The target is the bacterial small ribosomal subunit protein uS9: MASRRPVYATGKRKEAVAKLWLIPGGTGKEDINGRGMLDYFGRESLIILIKQPLVAAELEGKFDIKANLLGGGKSGQAGALRLAIARALVKHNPELKPLMRQNGFLTRDAREVERKKYGQPKARKRFQFSKR

The starting design is a minibinder of 84 residues: GELEREYRDILRDARQMKMILRLNKNYLRALKKQLRAMKNSSKEDKEVAKKLIRRTKRLIRRQRRIYRRLQRMLRRVERKMMAQ

Here is the predicted structure of the unmutated complex.
């Protein structure tokens, strides 16, 4: 709460790159390339996708968001930003890593989530849910 | 010894899964609330919310299965420790 040091993270999706500063203790301010998030992205669905890590972690409104986005289209940039937010949240609180990974927020490829072995029993080893 | 370490490892994993389950159940509730608030949104935007709801339900089912397995493993190790 008293700390206001930004948590820096990046995310990449196709040709899009997001550079993110996630600022603890904020009032939910959002600065995307100098613009508001809805103003920049233009679509409600992209905002829903971007904010998934915050909503899933019950941290909506707890951080200010500053991001510089480069390359790709708005959809790719939204994915890059979502990844950056998930990474920053894990930096801030490492206990969130399993939640982020399980929801697919830490991978650039959504198909990799389905290939993870949490849904498949291990015949030769004990269960290792927490490894990645 | 080894049984006590195994117990602690499984217990840590079970507690972590319990936390993830709680958070994803609450996230599902939030997604459903969001969808209800989207009556004037485009069909495409509503479908994004519906897809996320379906995906989250699937995740919760898998996580419950994992949690039940971890609980069974804990009971098994507890019985071995008590037999010492």
């Amino acid at each position: 709460m008293a700390s206001r040091r930004p948590v820096y993270a990046t995310g990449k999706r196709k040709e899009a790159v997001a550079k993110l500063w996630l600022i603890p203790g904020g009032t939910g301010k959002e600065d995307i390339n100098g613009r508001g998030m809805l103003d920049y992205f233009g679509r409600e669905s992209l905002i829903i996708l971007i904010k998934q890590p915050l909503v899933a972690a019950e941290l909506e409104g707890k951080f200010d968001i500053k991001a510089n986005l480069l390359g790709g289209g708005k959809s790719g940039q939204a994915g890059a930003l979502r990844l950056a937010i998930a990474r920053a949240l894990v930096k801030h609180n490492p206990e969130l890593k399993p939640l982020m990974r399980q929801n697919g927020f830490l991978t650039r490829d959504a198909r990799e989530v389905e290939r993870k072995k949490y849904g498949q029993p291990k015949a030769r080893k004990r269960f290792q849910f927490s490894k990645r | 010894g080894e049984l006590e370490r195994e117990y602690r490892d499984i217990l840590r994993d079970a507690r972590q899964m319990k936390m993830i389950l709680r958070l994803n159940k609450n996230y599902l509730r939030a997604l459903k609330k969001q969808l209800r608030a989207m009556k004037n949104s485009s069909k495409e935007d509503k479908e994004v919310a519906k897809k996320l709801i379906r995906r989250t339900k699937r995740l919760i089912r898998r996580q419950r299965r994992i949690y039940r397995r971890l609980q069974r493993m804990l009971r098994r190790v507890e019985r071995k420790m008590m037999a010492q």

The binder has two helices joined by a loop. They lie against a mostly helical face of the target, where hydrophobic I48, L49, V55, A56, P98 and L99 mix with polar S45, Q52, Q102 and N103. Charged R43, E44 and E58 also line the site.

All structures and binding effects here are computed, and none is measured. Each trial makes one or more swaps in the template, meaning the best design so far, and is compared with it.

## Trial 1: position 59

Q: What does L59M do in the binder's second helix?

A: Predicted affinity is lower. Methionine rests against target N103 as leucine does, but binder R55 stops packing there. Perhaps the more flexible side chain supports this patch less well. L59 stays.

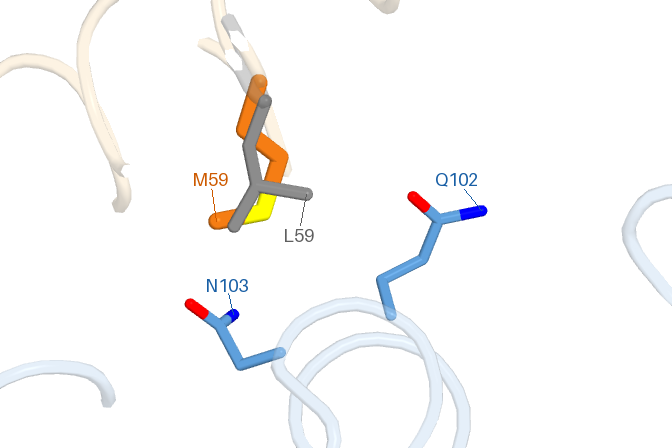
L59M beside target Q102 and N103, with the old side chain gray, the new one orange and target residues blue. These views use one predicted model apiece and draw its polar contacts as dashes; the description keeps to bonds found in a majority of the models.

## Trial 2: position 23

Q: How does the binder take L23V, in its first helix?

A: It is far less likely to bind, by the model. Leucine spans target E58 and L99, whereas valine reaches only L99. The pose shifts, breaking binder R22's salt bridge to E58 and the packing at target N103 and Y118. Valine is probably too short, and L23 remains.

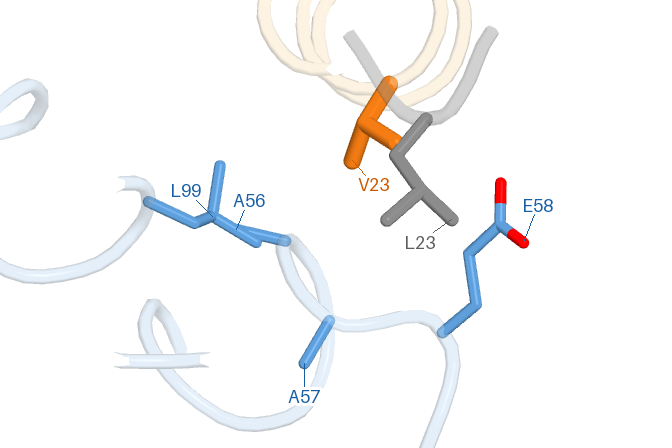
L23V with target A56, A57, E58 and L99.

## Trial 3: position 20

Q: What about I20M, a turn earlier on that helix?

A: It underperforms in silico. Isoleucine covers target P98 and L99; methionine keeps P98 but trades L99 for Q102. Binder L59 also leaves target N103. Giving up a hydrophobic partner for a polar one may be the cost, so I20 stays.

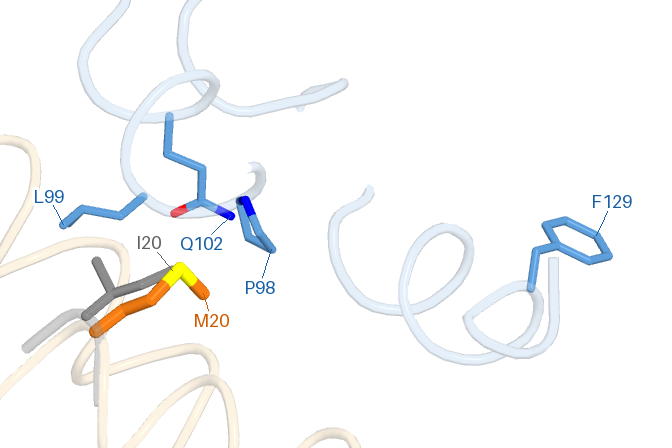
I20M with target P98, L99, Q102 and F129.

## Trial 4: position 52

Q: What follows from L52Q in the second helix?

A: Predicted affinity is much lower. The binder's leucine lies against target L49 and Q52, while its replacement only grazes N103 and F105. The pose moves, and binder Y27 loses its hydrogen bond to target Q52 as binder V48 leaves L49. A polar amide seems a poor substitute in this hydrophobic cluster. The template keeps leucine.

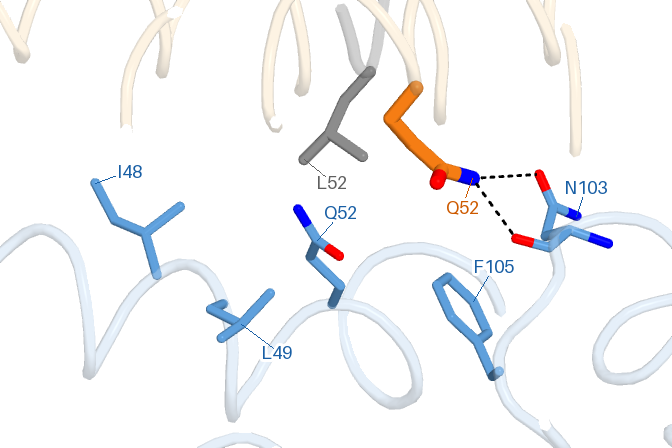
Binder L52Q with target I48, L49, Q52, N103 and F105.

## Trial 5: positions 27 and 45

Q: How does Y27T+D45N fare, with a swap in each helix?

A: It underperforms badly in silico, and no reliable pose emerges. In the template, Y27 hydrogen-bonds to target Q52 and packs against Q52, V55 and A56. Binder D45 forms a salt bridge with target R43 and a hydrogen bond with S45. Threonine offers less reach and asparagine has no charge, so either could be responsible. Both are dropped.

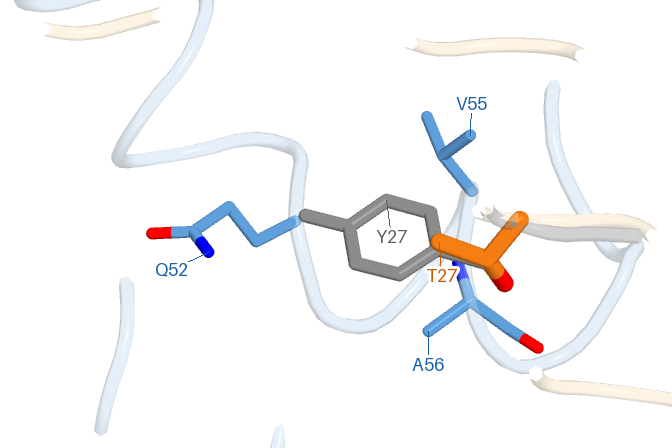
Y27T laid onto the earlier design's pose, with target Q52, V55 and A56.

## Trial 6: positions 48 and 73

Q: What happens with V48L+M73Q, both in the second helix?

A: By the model, binding is far less likely, with no dependable placement. Binder V48 sits against target S45 and L49, while M73 has no lasting target contact. Leucine might crowd the interface, or glutamine might disturb the binder itself, but the pair cannot tell us which. The template stands.

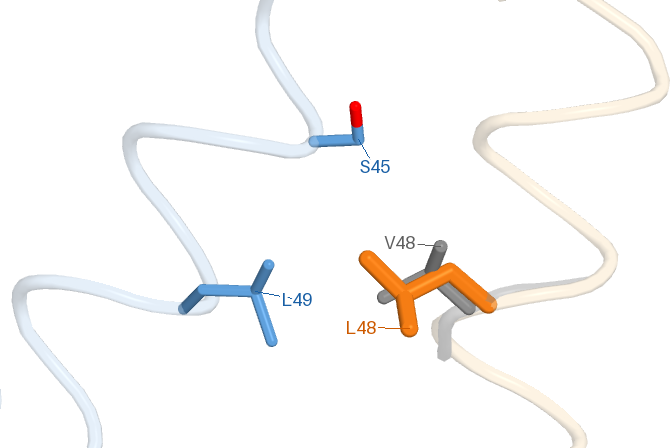
V48L with target S45 and L49.

## Trial 7: positions 49 and 66

Q: And A49V+I66Y, which enlarges side chains along that helix?

A: Predicted affinity is higher. Binder A49 has no steady partner, but valine reaches target I48. Tyrosine at 66 lies against target Y118, as isoleucine does, while binder R55 stops packing on N103. Added hydrophobic contact or the pairing of aromatic rings could explain the gain, though neither swap is tested alone. Both enter the template.

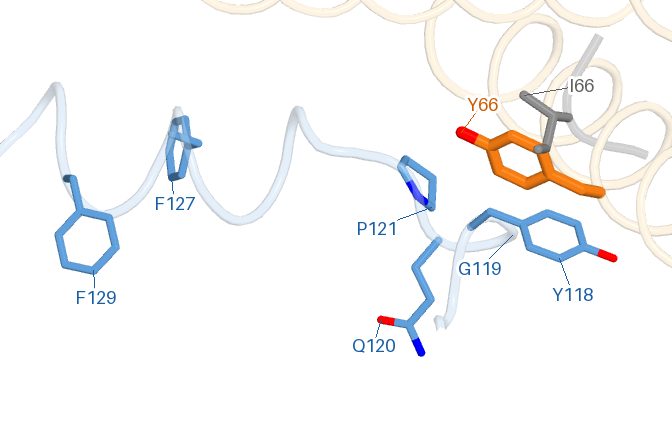
I66Y with target Y118, G119, Q120, P121, F127 and F129.

## Trial 8: positions 23 and 27

Q: What does L23W+Y27W do to the first helix's binding face?

A: The variant underperforms by a wide margin in silico, and its pose is uncertain. The original residues together cover target Q52, V55, A56, E58 and L99. Tryptophans a turn apart may be too bulky for that surface, although we cannot blame either individually. Neither is kept.

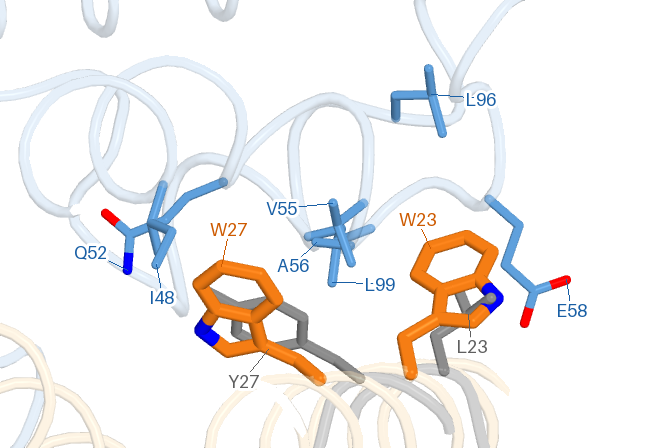
L23W+Y27W with target Q52, V55, A56, E58 and L99.

## Trial 9: positions 12 and 23

Q: How about R12Q+L23I, also in the first helix?

A: This design is much less likely to bind, by the model, and has no trustworthy pose. Binder R12 makes no steady target contact, whereas L23 touches target E58 and L99. Like valine, isoleucine branches close to the backbone and may fit poorly here, but R12Q could also contribute. We keep the template.

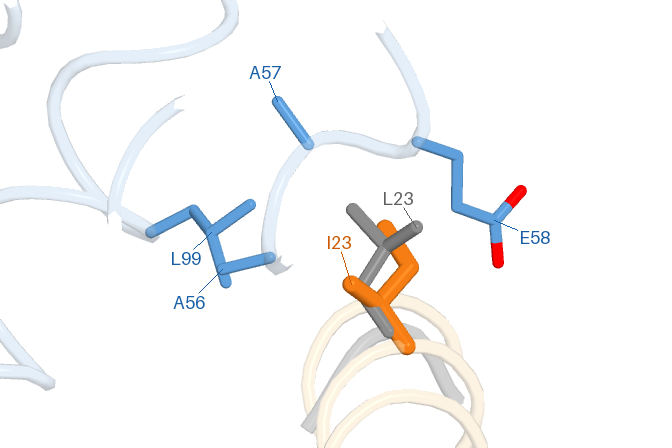
L23I with target A56, A57, E58 and L99.

## Trial 10: positions 23 and 62

Q: Where does L23R+R62H leave us?

A: Predicted affinity is about the same. Arginine at 23 retains leucine's contact with target L99, forms a salt bridge with E58 and hydrogen-bonds to the backbone of A57. In the second helix, H62 settles against target Y118, which R62 only brushes.

Arginine's slender stem may stand in for leucine while its charged tip suits E58. The new contacts bring no net gain, however, and the pair is not adopted.

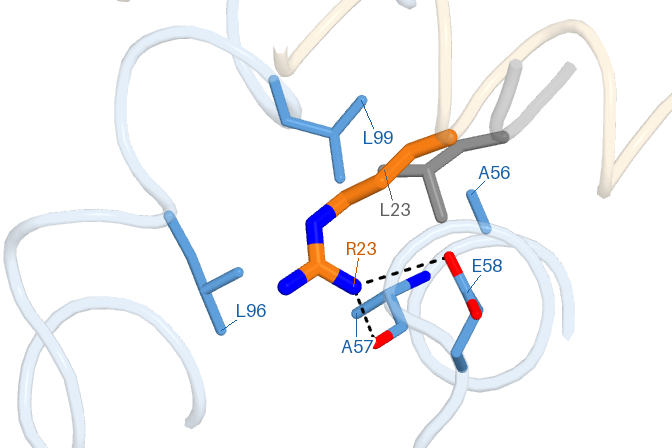
L23R with target A56, A57, E58, L96 and L99.

## Trial 11: position 80

Q: What does K80A do near the end of the second helix?

A: It performs about like the template in silico. Neither lysine nor alanine keeps a target contact, which fits the neutral result, although the pose does shift. K80 remains.

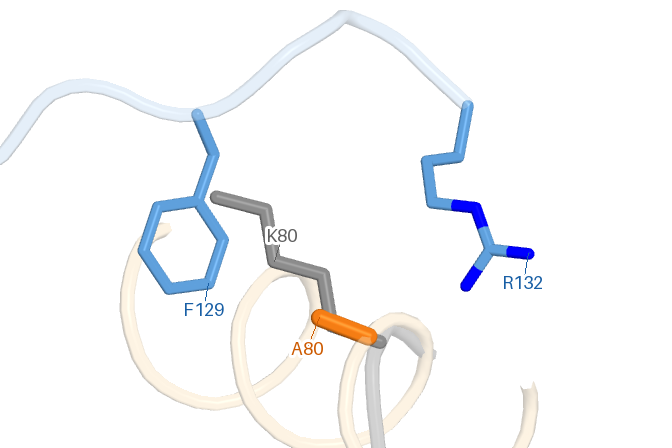
K80A with the old binder laid onto the new pose, showing target F129 and R132.

## Trial 12: positions 26 and 27

Q: What comes of N26R+Y27F, neighbors in the first helix?

A: Predicted affinity is far lower. Arginine turns binder N26's hydrogen bond with target E58 into a salt bridge. Phenylalanine still touches target Q52 and V55, but loses tyrosine's hydrogen bond and its contact with A56. Binder V48 and L52 both leave target L49, while binder E6 and I10 pick up F127.

Loosened packing around L49 may outweigh those additions, though we cannot assign it to one swap. Both are discarded.

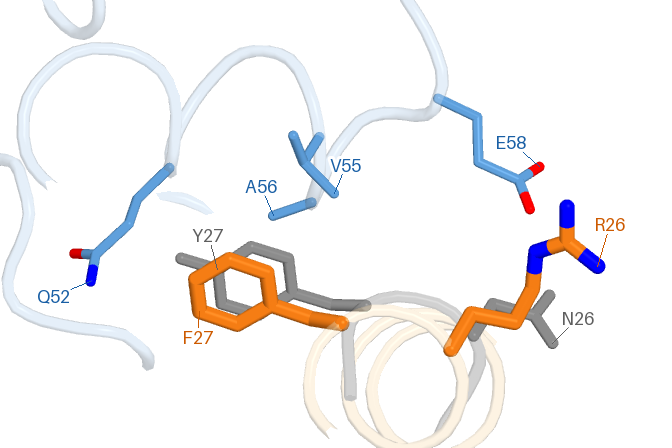
N26R+Y27F with target Q52, V55, A56 and E58.

## Trial 13: position 24

Q: What is the effect of N24S in the first helix?

A: The binder is more likely to bind, by the model. Asparagine's hydrogen bond to target N103 disappears, and serine only skims L99. Elsewhere, binder M19 gains packing against target E95, and binder N26 against E58. The contacts at 24 do not explain the improvement, but a smaller residue may let the helix seat better. S24 joins the template.

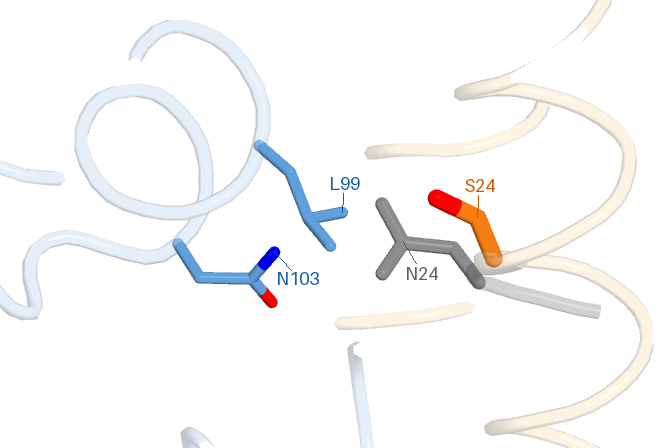
N24S with target L99 and N103.

## Trial 14: positions 38 and 69

Q: How does M38Y+R69T do, in the loop and second helix?

A: It heavily underperforms in silico. Tyrosine keeps methionine's contact with target I48 and adds a hydrogen bond to E44, but binder V49 loses I48. Position 69 has no steady partner before or after. The ring might displace V49, or threonine might weaken the helix; the contacts hardly explain so large a drop. Neither swap carries forward.

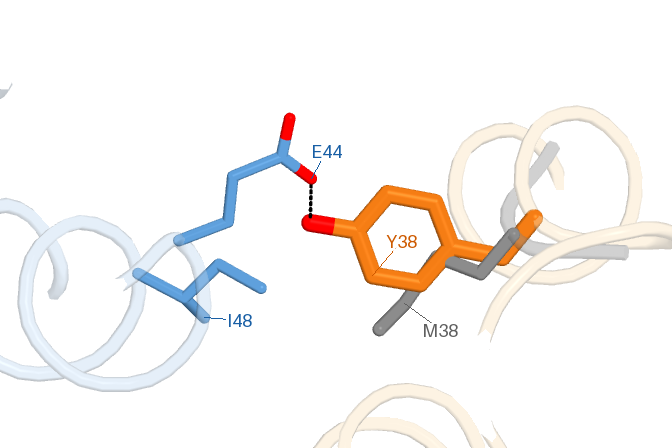
M38Y with target E44 and I48.

## Trial 15: positions 59 and 69

Q: What about L59E+R69I, both in the second helix?

A: Binding is far less likely, by the model. In this template L59 rests on target Q102, whereas glutamate makes only glancing contact with Q102 and Y118. Position 69 still has no steady partner. Binder Q63 and Y66 gain packing against Y118, but binder I20 loses target L99.

A charge may suit position 59 poorly, though R69I could share the blame. The template is unchanged.

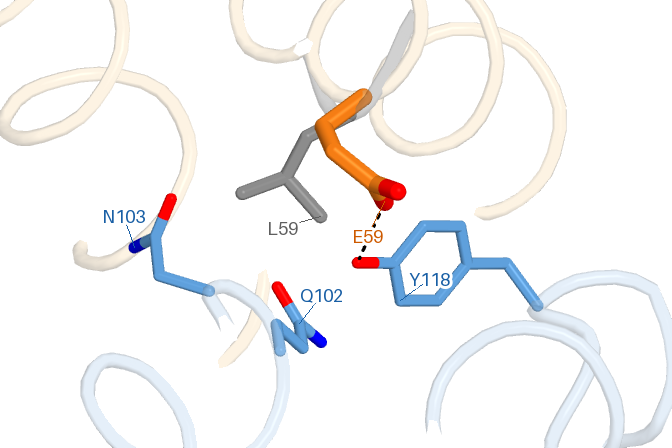
L59E with target Q102, N103 and Y118.

## Trial 16: position 80

Q: What does K80A do now that the template carries S24?

A: Predicted affinity is again essentially unchanged. Both side chains lack a lasting target contact, so this position appears to contribute little. Lysine stays.

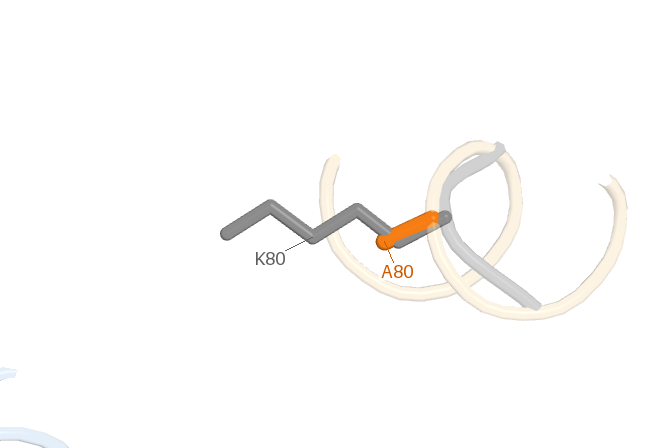
K80A with the old binder laid onto the new pose and no target residue near enough to draw.

## Trial 17: position 41

Q: How does the binder's loop respond to S41T?

A: The design underperforms in silico. Serine hydrogen-bonds to target E44, but threonine scarcely meets it. Binder M19 leaves target E95, and binder D45 moves away from the like charge of E44. Threonine's extra methyl may misalign its hydroxyl, costing more than any relief from repulsion. S41 is retained.

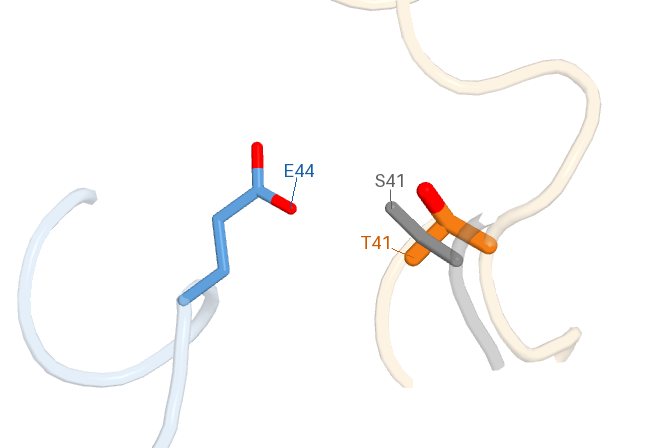
S41T with target E44.

## Trial 18: positions 27 and 48

Q: What happens with Y27L+V48L, one swap in each helix?

A: Predicted affinity is higher, and both swaps are kept. Leucine at 27 gives up tyrosine's hydrogen bond to target Q52 and its contact with A56, packing instead against Q52, V55 and F105. Binder L48 keeps target S45 but loses L49.

The pose shifts: binder M17 and I20 reach target Q102, and binder S24 hydrogen-bonds to N103. Binder M19, N26 and M38 lose their packing. This reseating may explain the gain, but neither swap earns sole credit. Evidently the tyrosine hydrogen bond is dispensable here, and V48L can work in different company from trial 6.

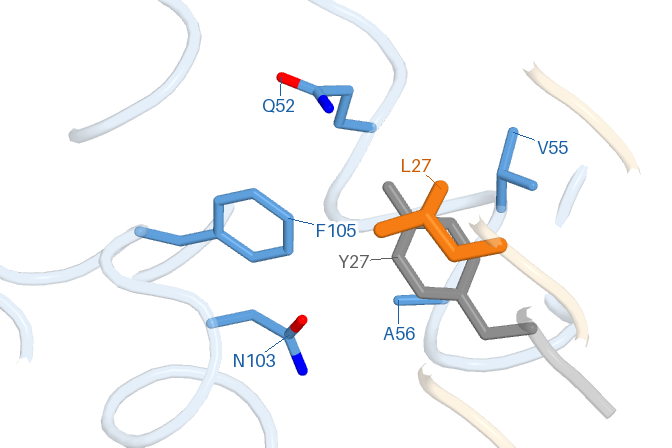
Y27L with target Q52, V55, A56, N103 and F105.

## What the target wants

The best design overall carries N24S+Y27L+V48L+A49V+I66Y: GELEREYRDILRDARQMKMILRLSKNLLRALKKQLRAMKNSSKEDKELVKKLIRRTKRLIRRQRRYYRRLQRMLRRVERKMMAQ

It far outperforms the starting design in silico, and its interface is predicted with confidence.

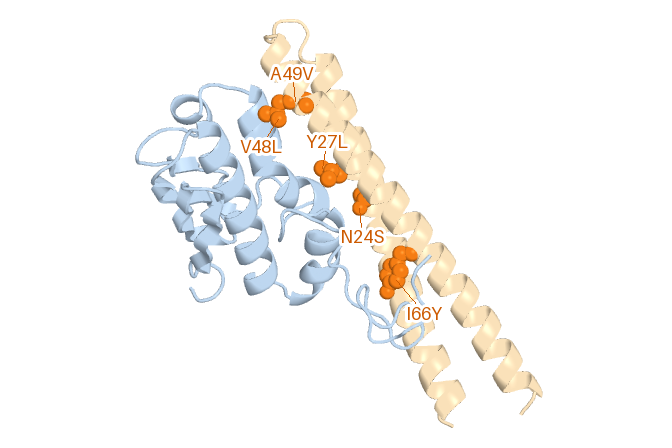
The whole final complex, with the target pale blue, the binder pale orange and side chains that differ from the start as orange spheres.

The predictions favor medium-sized hydrophobic side chains at the center of the interface. On the first helix, binder I20 covers target P98, L99 and Q102, and L23 spans E58 and L99. Arginine is tolerated at 23 alongside R62H. Binder L27, gained together with L48, reaches target Q52, V55 and F105.

On the second helix, binder L52 lies against target L49 and Q52, and L59 against N103. Binder L48 and V49 both meet target S45. Y66 arrives with V49 but has no steady contact in the final pose, so its role is uncertain.

Around this packing, the model favors small polar residues: serine at 24, facing target N103, and serine at 41, bonding to E44. Binder D45 supplies a negative charge for target R43, though it is never tested alone.

The predictions argue against valine at 23, glutamine at 52, methionine at 20 or 59, and threonine at 41. Paired tryptophans at 23 and 27 also fare poorly, as does glutamate at 59 with R69I. Above all, they disfavor trading well-fitted packing for an extra salt bridge or hydrogen bond.